Researcher: The target is a TNase-like domain-containing protein from Hyphomicrobiales. The site spans two helical stretches, nearby loops and the proline-rich C-terminal tail, and the binder is a nanobody.

Target sequence: MRVRSLTLAGIAALLPLALLQGAKADSRETLLKMIAGPVAATVVRIVDGDTVVVVAQPWPDQSVHVAVRLRGIDTPELRSTCPSFKRAAKQAKLALAEAISPGDRVELRNIAGGKFYGRVVADLSRNDENLGDMLVDQGLAVRYDGGRRMRPPCPASS

Starting nanobody: QVQLQESGGGLVQAGGSLRLSCAASGTTIGRYSNGWYRQAPGKQREWVAGIEISGITDYADFVKGRFTISRDNAKNTVFLQMNSLKPEDTAVYYCNRWVPGLGVSNSPWGKGTQVTVSS

Predicted starting complex, target first:
Amino acid sequence: MRVRSLTLAGIAALLPLALLQGAKADSRETLLKMIAGPVAATVVRIVDGDTVVVVAQPWPDQSVHVAVRLRGIDTPELRSTCPSFKRAAKQAKLALAEAISPGDRVELRNIAGGKFYGRVVADLSRNDENLGDMLVDQGLAVRYDGGRRMRPPCPASS
Amino acid sequence: QVQLQESGGGLVQAGGSLRLSCAASGTTIGRYSNGWYRQAPGKQREWVAGIEISGITDYADFVKGRFTISRDNAKNTVFLQMNSLKPEDTAVYYCNRWVPGLGVSNSPWGKGTQVTVSS
Repeated sequence: MRVRSLTLAGIAALLPLALLQGAKADSRETLLKMIAGPVAATVVRIVDGDTVVVVAQPWPDQSVHVAVRLRGIDTPELRSTCPSFKRAAKQAKLALAEAISPGDRVELRNIAGGKFYGRVVADLSRNDENLGDMLVDQGLAVRYDGGRRMRPPCPASS
Repeated sequence: QVQLQESGGGLVQAGGSLRLSCAASGTTIGRYSNGWYRQAPGKQREWVAGIEISGITDYADFVKGRFTISRDNAKNTVFLQMNSLKPEDTAVYYCNRWVPGLGVSNSPWGKGTQVTVSS
């Protein structure tokens, strides 16, 4: 009687622990995928027209260096060998540099993990201005949701 | 809101010329890079020429030397001068904002202007 009761109690305890671990794993995976924000951050440097390195402070006494990919946009590639594409990439980077500087306070929202550690995809704002929207409005970026896109060929040099 | 309207198309004989206009409203044309595009029946829309914010012009290989893109900020208009027209230039021509390397910056396409080149 005591051995069967201890065995049933042991099995029952293991079953609730397994269920709790499953629920915790699902909750942790959901939290790791997205953080709504806002998360305060300080600009470190502008990498290119769609990527900014920041030091984010998601909660007290924690600072995280992350590269922020601006959500929902694409800019021309700064490392392109095509002269016109490279000029357009430099213009997009300069427009960010006119809007934010190292040391500026910015906010991250809708924060998702990137393909690599230390990278996130997020909405990045300064003074309530979304920087991705700013670049699109200036004609320096396109809306982009992660699908495959056909890129135009490099124009012939004049 | 930025709106671009194409005009100046028509029927022309091979070897002839046309000048297309792209009039902007709701913005200043010189604030963006602008491009001309075309779509022939049964084909994909293709980039033809672009003018960068700085004024640098770029052309697709198939029109280089025959077409000239230009901008007149006072008229708030981008032009495409098309010379030495060929039957294969027959298409609907569109203008739009242009981001070099990426294409159109989220602007809807207008109706375009039909260019028909007869032999």

Modeller: All structures and outcomes here are predictions of the interface, untested by experiment. Numbering runs sequentially along each chain, without an antibody scheme, and every change is to the nanobody.

Researcher: What about T57V/G101L? Thr57 in CDR2 hydrogen-bonds through its backbone to target Ser158, and Gly101 in CDR3 grazes target Phe85 and Pro152.

Modeller: The modelled interface deteriorates sharply. No reliable pose emerges, so contacts cannot tell us why. The starting design remains the parent sequence.

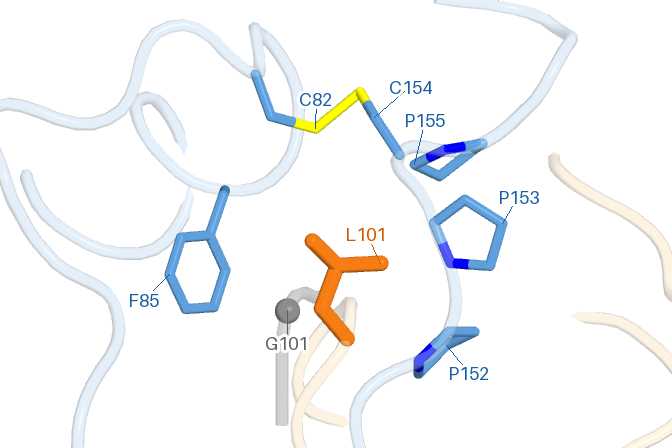
G101L near target Phe85 and Pro152, with the old side chain gray, the new one orange and target residues blue. These views use one predicted model apiece and draw its polar contacts as dashes; the description keeps to bonds found in a majority of the models.

Researcher: And S33N/N106S? Ser33 in CDR1 has no steady contact, while Asn106 in CDR3 rests against target Arg143.

Modeller: The interface improves, and this becomes the parent sequence. Asn33 hydrogen-bonds to target Gln91 and Ser106 to the Arg143 backbone, though Ser105 loses its bond to target Ala141. Asparagine's longer reach may help, but either change could be responsible.

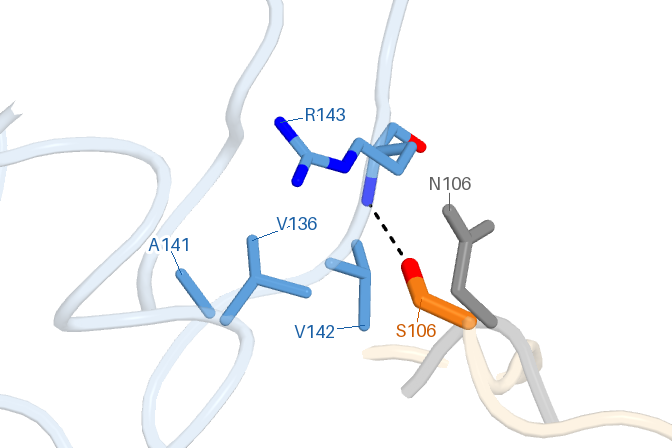
N106S beside target Ala141, Val142 and Arg143.

Researcher: In CDR2, Asp58 packs against target Pro155 and Tyr59 brushes it. What does D58N/Y59F do?

Modeller: It improves the modelled interface, and both changes carry forward. Asn58 still meets Pro155, and Phe59 forms a backbone-to-backbone hydrogen bond with target Ala156. Shedding a charge and a hydroxyl may let this strand settle against the tail.

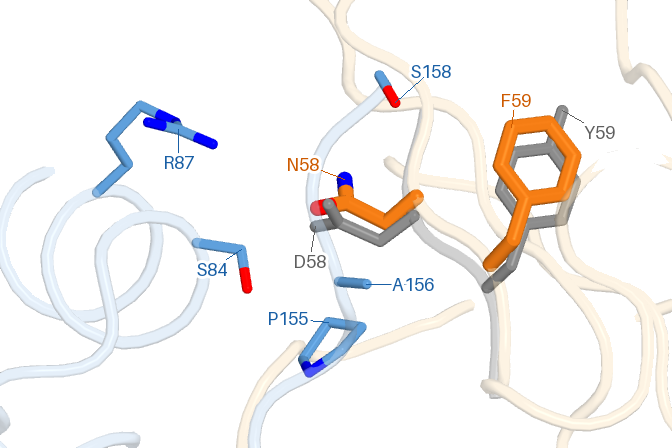
D58N/Y59F with target Pro155, Ala156 and Ser158.

Researcher: How about N58F/V99A? Asn58 lies on Pro155, and Val99 in CDR3 nestles among target Pro76, Leu140, Ala141 and Val142.

Modeller: There is a large deterioration, so the parent sequence stays. Phe58 adds target Ser84 and Ala156, but Ala99 only skims target Gly139, and Ile56 leaves target Arg87. Alanine is probably too small for that hydrophobic patch.

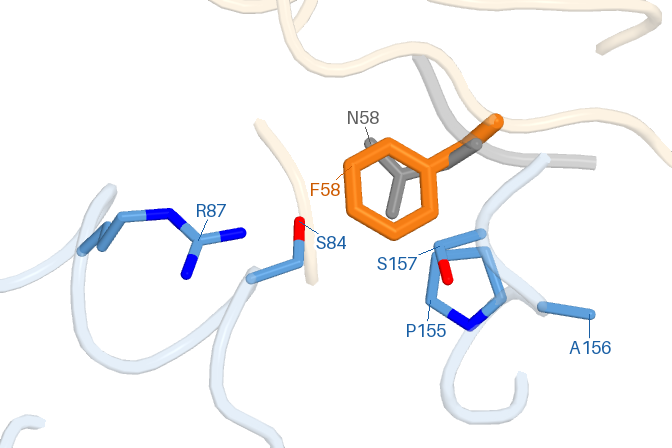
N58F among target Ser84, Pro155 and Ala156.

Researcher: Take N34I/V104G. Asn34 in CDR1 has no stable target contact, and Val104 in CDR3 leans on target Val142.

Modeller: The modelled interface improves, giving a new parent sequence. Ile34 makes no steady contact and Gly104 hardly any, and Ser106 loses its Arg143 bond. However, the nanobody's Arg97 now bonds to the backbone of target Val136 and packs against Gly139. The benefit may be indirect, through a resettled CDR3.

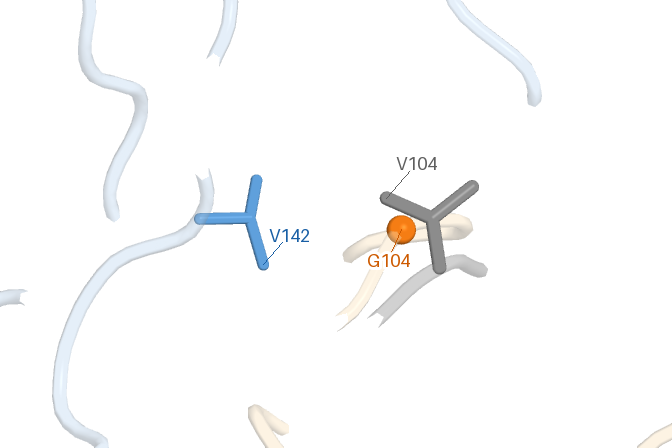
V104G next to target Val142.

Researcher: What of V99I/L102T? Val99 occupies its hydrophobic patch, and Leu102 covers target Asp74, Thr75, Pro76 and Val142.

Modeller: The interface deteriorates badly, and neither change is kept. Ile99 retains valine's partners and adds Gly139, while Thr102 loses Asp74. A shorter, more polar residue may cover that surface poorly, or isoleucine may crowd the patch.

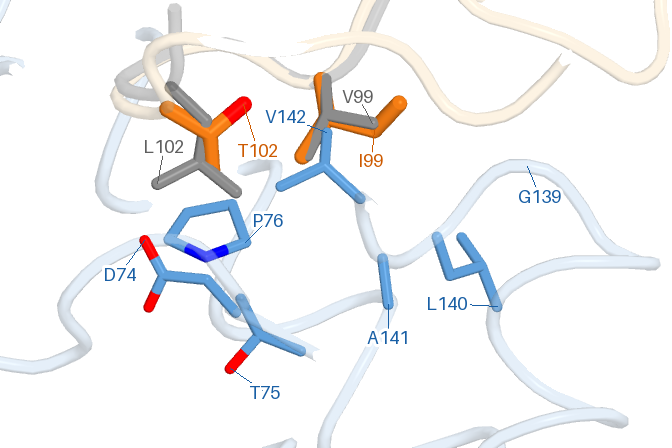
V99I/L102T against target Asp74, Pro76, Leu140 and Val142.

Researcher: V99M/G103L alters the same valine, plus Gly103, which grazes target Met150 and Pro152. How does it fare?

Modeller: We see a steep deterioration and keep the parent sequence. Leu103 packs against both residues, but Met99 loses Pro76, and Thr57 loses a bond to Ser158. Flexible methionine may fit less snugly than valine.

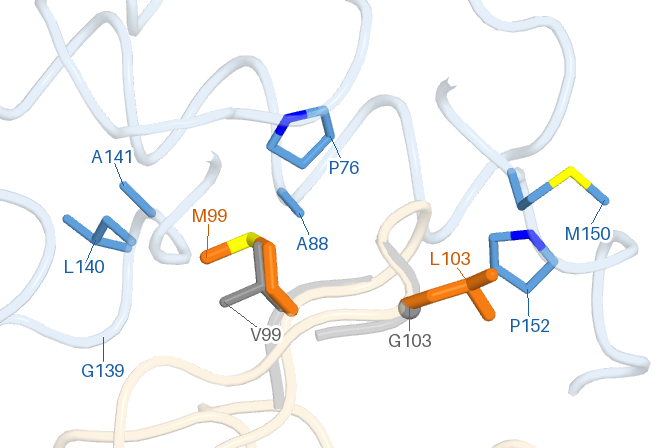
V99M/G103L near target Pro76, Leu140, Met150 and Pro152.

Researcher: And V99S/S106G? Besides the valine in its patch, this replaces Ser106, now lightly touching target Val136, Gly139, Ala141 and Val142.

Modeller: Again the modelled interface deteriorates greatly, so it is dropped. Ser99 trades its packing for a bond to the Gly139 backbone, Gly106 just brushes Val142, and the nanobody's Pro100 leaves target Ser84. One hydrogen bond seems poor compensation for nonpolar contact.

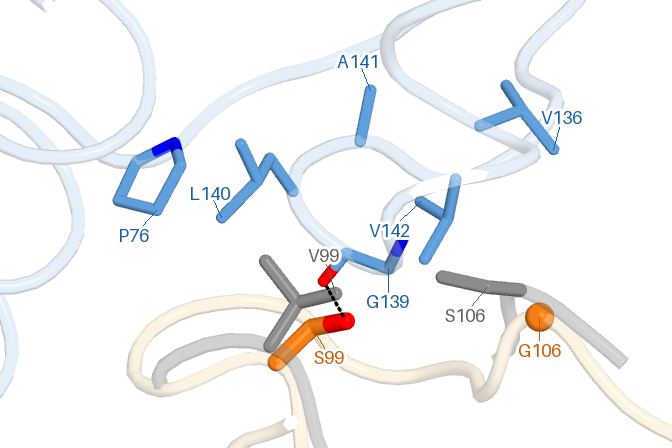
V99S/S106G near target Pro76, Gly139 and Val142.

Researcher: What happens with G101D/S106R? Gly101 skims Phe85 and Pro152, and Ser106 makes only those light contacts.

Modeller: A marked deterioration rules it out. Asp101 packs against Pro76 and Phe85, bonds to the backbone of target Glu77 and forms a salt bridge with target Arg151. Yet Arg106 finds no steady partner, and Pro100 loses Ser84. Replacing glycine may distort the loop.

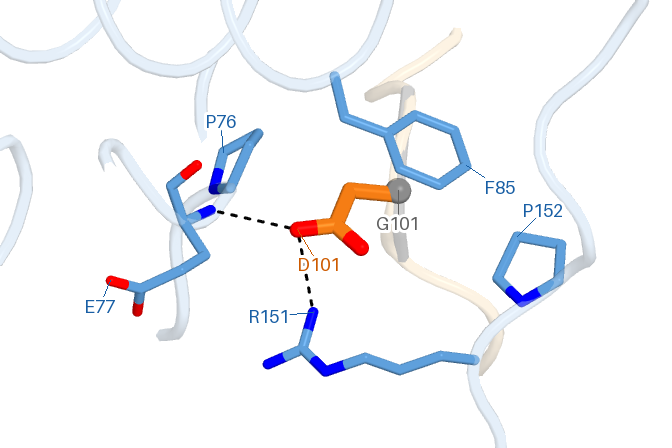
G101D among target Glu77, Phe85 and Arg151.

Researcher: Consider I53Q/G101I. Ile53 in CDR2 just reaches target Gln91, and Gly101 sits lightly by Phe85 and Pro152.

Modeller: The interface deteriorates severely, leaving the parent sequence in place. Gln53 remains marginal. Ile101 takes over Asp74 and Thr75 from Leu102, which moves toward Met150 and Pro152, and Arg97 loses its Val136 bond. The added bulk appears to rearrange CDR3.

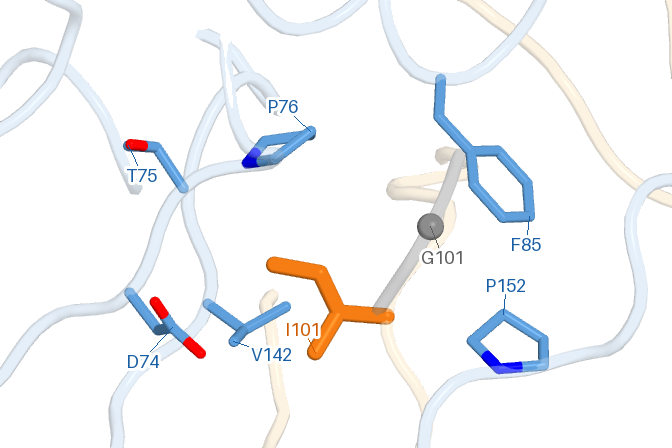
I53Q/G101I, showing position 101 by target Asp74, Thr75, Pro76 and Val142.

Researcher: What about I53F/R97K? Ile53 grazes Gln91, while Arg97 bonds to the backbones of target Val136 and Asp137 and packs against Gly139.

Modeller: The modelled interface is essentially unchanged, so the parent sequence stands. Lys97 reproduces arginine's contacts, suggesting that either long, positive side chain suits those backbone carbonyls. Phe53 packs against Gln91 and Ser105 gains a backbone bond to Arg143, without net benefit.

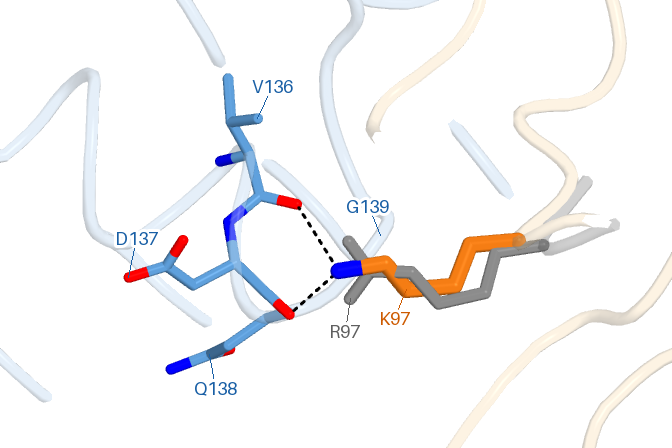
R97K beside target Val136, Asp137 and Gly139.

Researcher: And E52Y/R97Y? Glu52 in CDR2 forms a salt bridge with target Arg87, and Arg97 holds those same backbones.

Modeller: This variant brings a large deterioration and is set aside. The pose shifts: Tyr52 meets Ser84 and Pro155, Tyr97 has no stable contact, and Asn33 loses Gln91. Removing both charged anchors probably lets the nanobody slide.

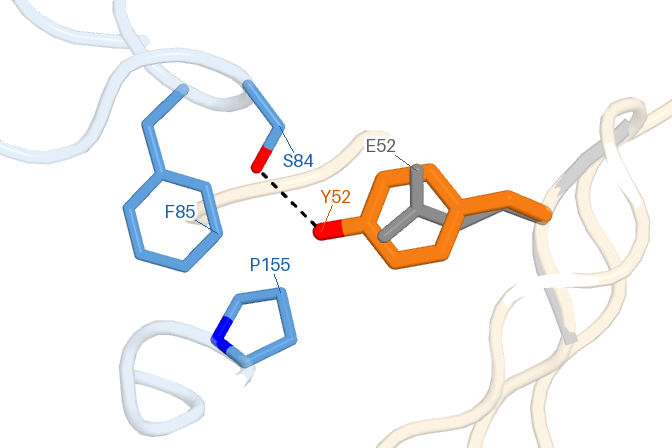
E52Y near target Ser84, Phe85 and Pro155, with the old binder laid onto the new pose.

Researcher: With E52R/I56L, both old residues touch Arg87, Glu52 by its salt bridge and Ile56 by packing. What results?

Modeller: The interface deteriorates drastically, and we keep neither change. There is no dependable pose to inspect, but placing arginine opposite Arg87 plausibly turns attraction into repulsion.

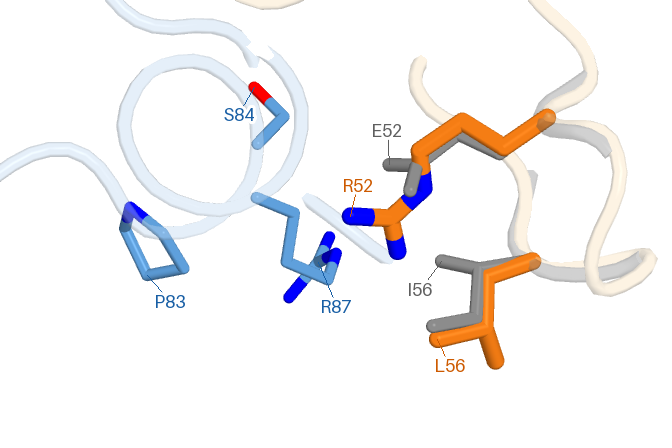
E52R/I56L by target Ser84 and Arg87, with the variant laid onto the earlier design's pose.

Researcher: How does T57Y/G104W do? Thr57 now bonds to Ser158 through both backbone and side chain, and Gly104 scarcely meets Val142.

Modeller: The modelled interface deteriorates, so the parent sequence holds. Trp104 reaches target Asp74, Val142, Tyr144 and Arg149, but the pose moves, Tyr57 merely brushes Pro155, and Asn33 loses Gln91. The new packing apparently cannot offset the lost hydrogen bonds.

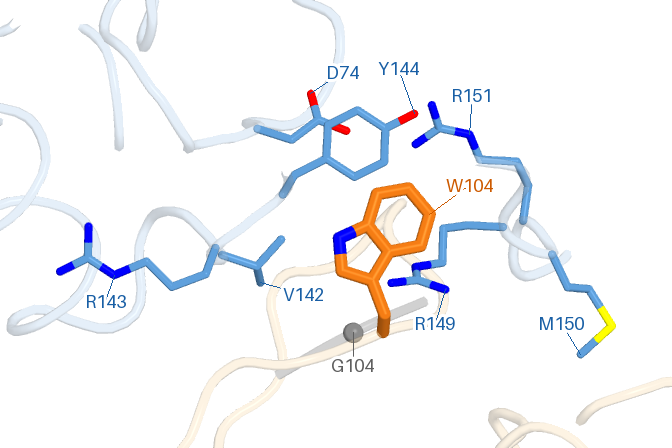
G104W among target Asp74, Val142, Tyr144 and Arg149.

Researcher: What about G101V/S106A? Gly101 grazes Phe85 and Pro152, and Ser106 lightly touches the stretch around Gly139.

Modeller: The deterioration is large, and the variant is discarded. Val101 packs against Pro76 and Ala106 against Gly139, while Leu102 loses Pro76 and Pro100 loses Ser84. A side chain at 101 again seems to displace its neighbours.

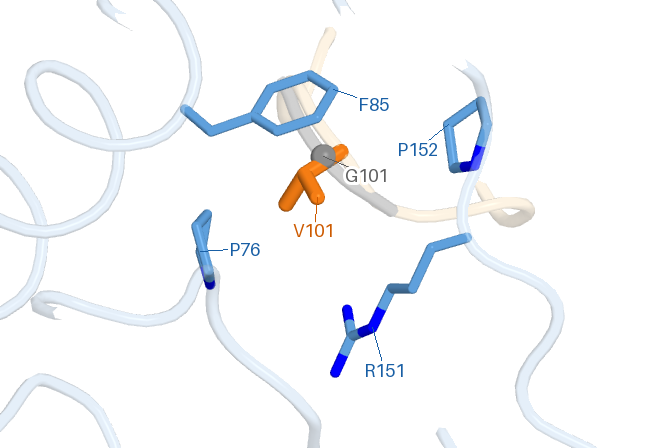
G101V near target Pro76 and Phe85.

Researcher: Take Y32I/F59A. Tyr32 in CDR1 rests on target Gln138, while Phe59 bonds to the Ala156 backbone and packs against Ser158.

Modeller: The interface deteriorates, and the parent sequence is retained. Ile32 has no steady contact, Ala59 only skims target Pro153, and the Glu52 salt bridge disappears. The two rings may help position the nanobody, though their roles cannot be separated.

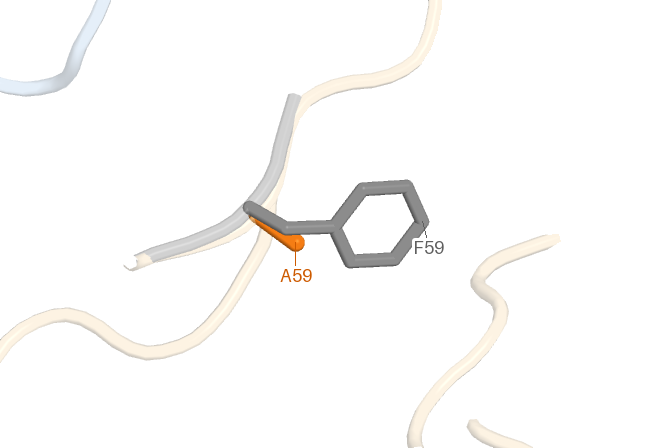
F59A, with the old binder laid onto the new pose and no target residue close enough to draw.

Researcher: And T57N/G101Y, with Thr57 bonded to Ser158 and Gly101 barely reaching Phe85 and Pro152?

Modeller: The modelled interface deteriorates heavily, so neither carries forward. Asn57 keeps only the backbone-to-backbone bond. Tyr101 contacts Pro76, Glu77, Phe85 and Arg151, but Pro100 loses Ser84 and Leu102 loses Pro76, which again suggests crowding.

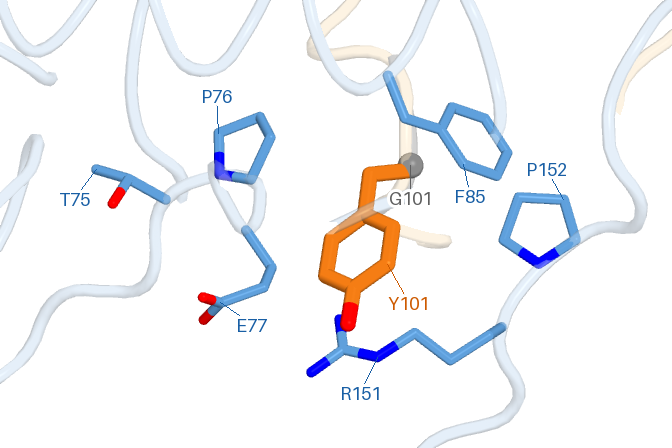
G101Y among target Pro76, Glu77, Phe85 and Arg151.

Researcher: What does N58Y/F59Y do? Asn58 lies on Pro155, and Phe59 holds Ala156 and Ser158.

Modeller: It causes a major deterioration and is not kept. Tyr58 packs against Phe85 and Pro155, but Tyr59 only brushes Pro153, and Thr57 loses a Ser158 bond. Tyrosine at 59 was present in earlier parent sequences, so the ring at 58 is the likelier cause, though unproven.

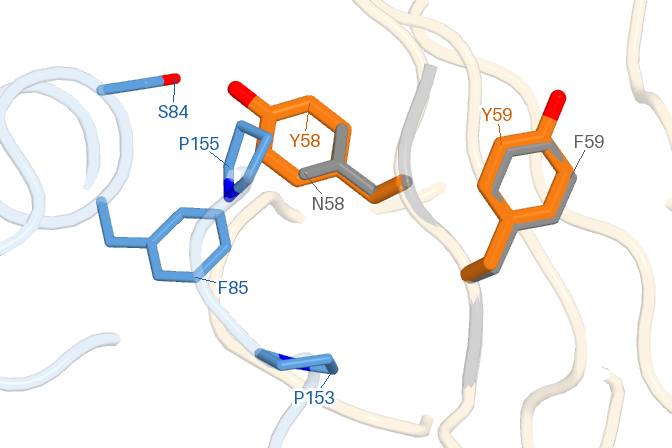
N58Y/F59Y near target Phe85, Pro153 and Pro155, with the old binder laid onto the new pose.

Researcher: Which design comes out best overall?

Modeller: The one carrying S33N/N34I/D58N/Y59F/V104G/N106S. Its modelled interface is confidently predicted and greatly improved over the start.

Final nanobody: QVQLQESGGGLVQAGGSLRLSCAASGTTIGRYNIGWYRQAPGKQREWVAGIEISGITNFADFVKGRFTISRDNAKNTVFLQMNSLKPEDTAVYYCNRWVPGLGGSSSPWGKGTQVTVSS

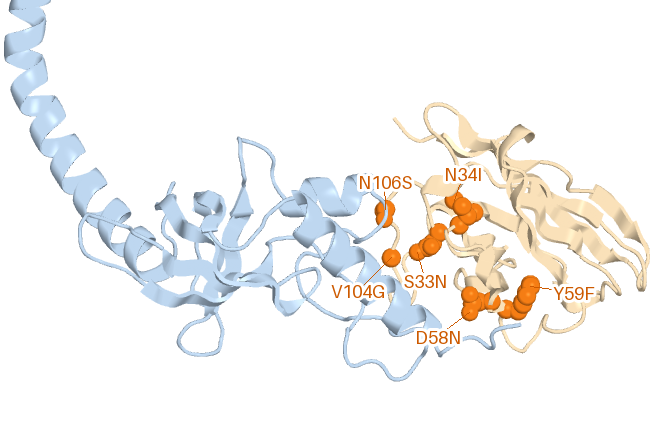
The final complex, with the target pale blue, the binder pale orange and side chains that differ from the start as orange spheres.

Researcher: So what does this target want from a binder?

Modeller: The predictions favor a compact, nonpolar CDR3 tip: Val99 against the target's Pro76 and Leu140 to Val142, Pro100 on the Phe85 helix, glycine at 101, and Leu102 over Asp74 to Pro76. Around it, they favor arginine or lysine at 97 for the Val136 and Asp137 backbones, acidic Glu52 and nonpolar Ile56 at Arg87, Asn33 for Gln91, and aromatic Tyr32 on Gln138. Thr57, Asn58 and Phe59 hold the target's tail, helped by framework Trp47 and Lys64.

Because changes come in pairs, single-position lessons are inferences. Still, the predictions argue against replacing Val99 or Gly101, putting a ring at 58 or a positive charge opposite Arg87, and gaining contacts at the expense of these anchors.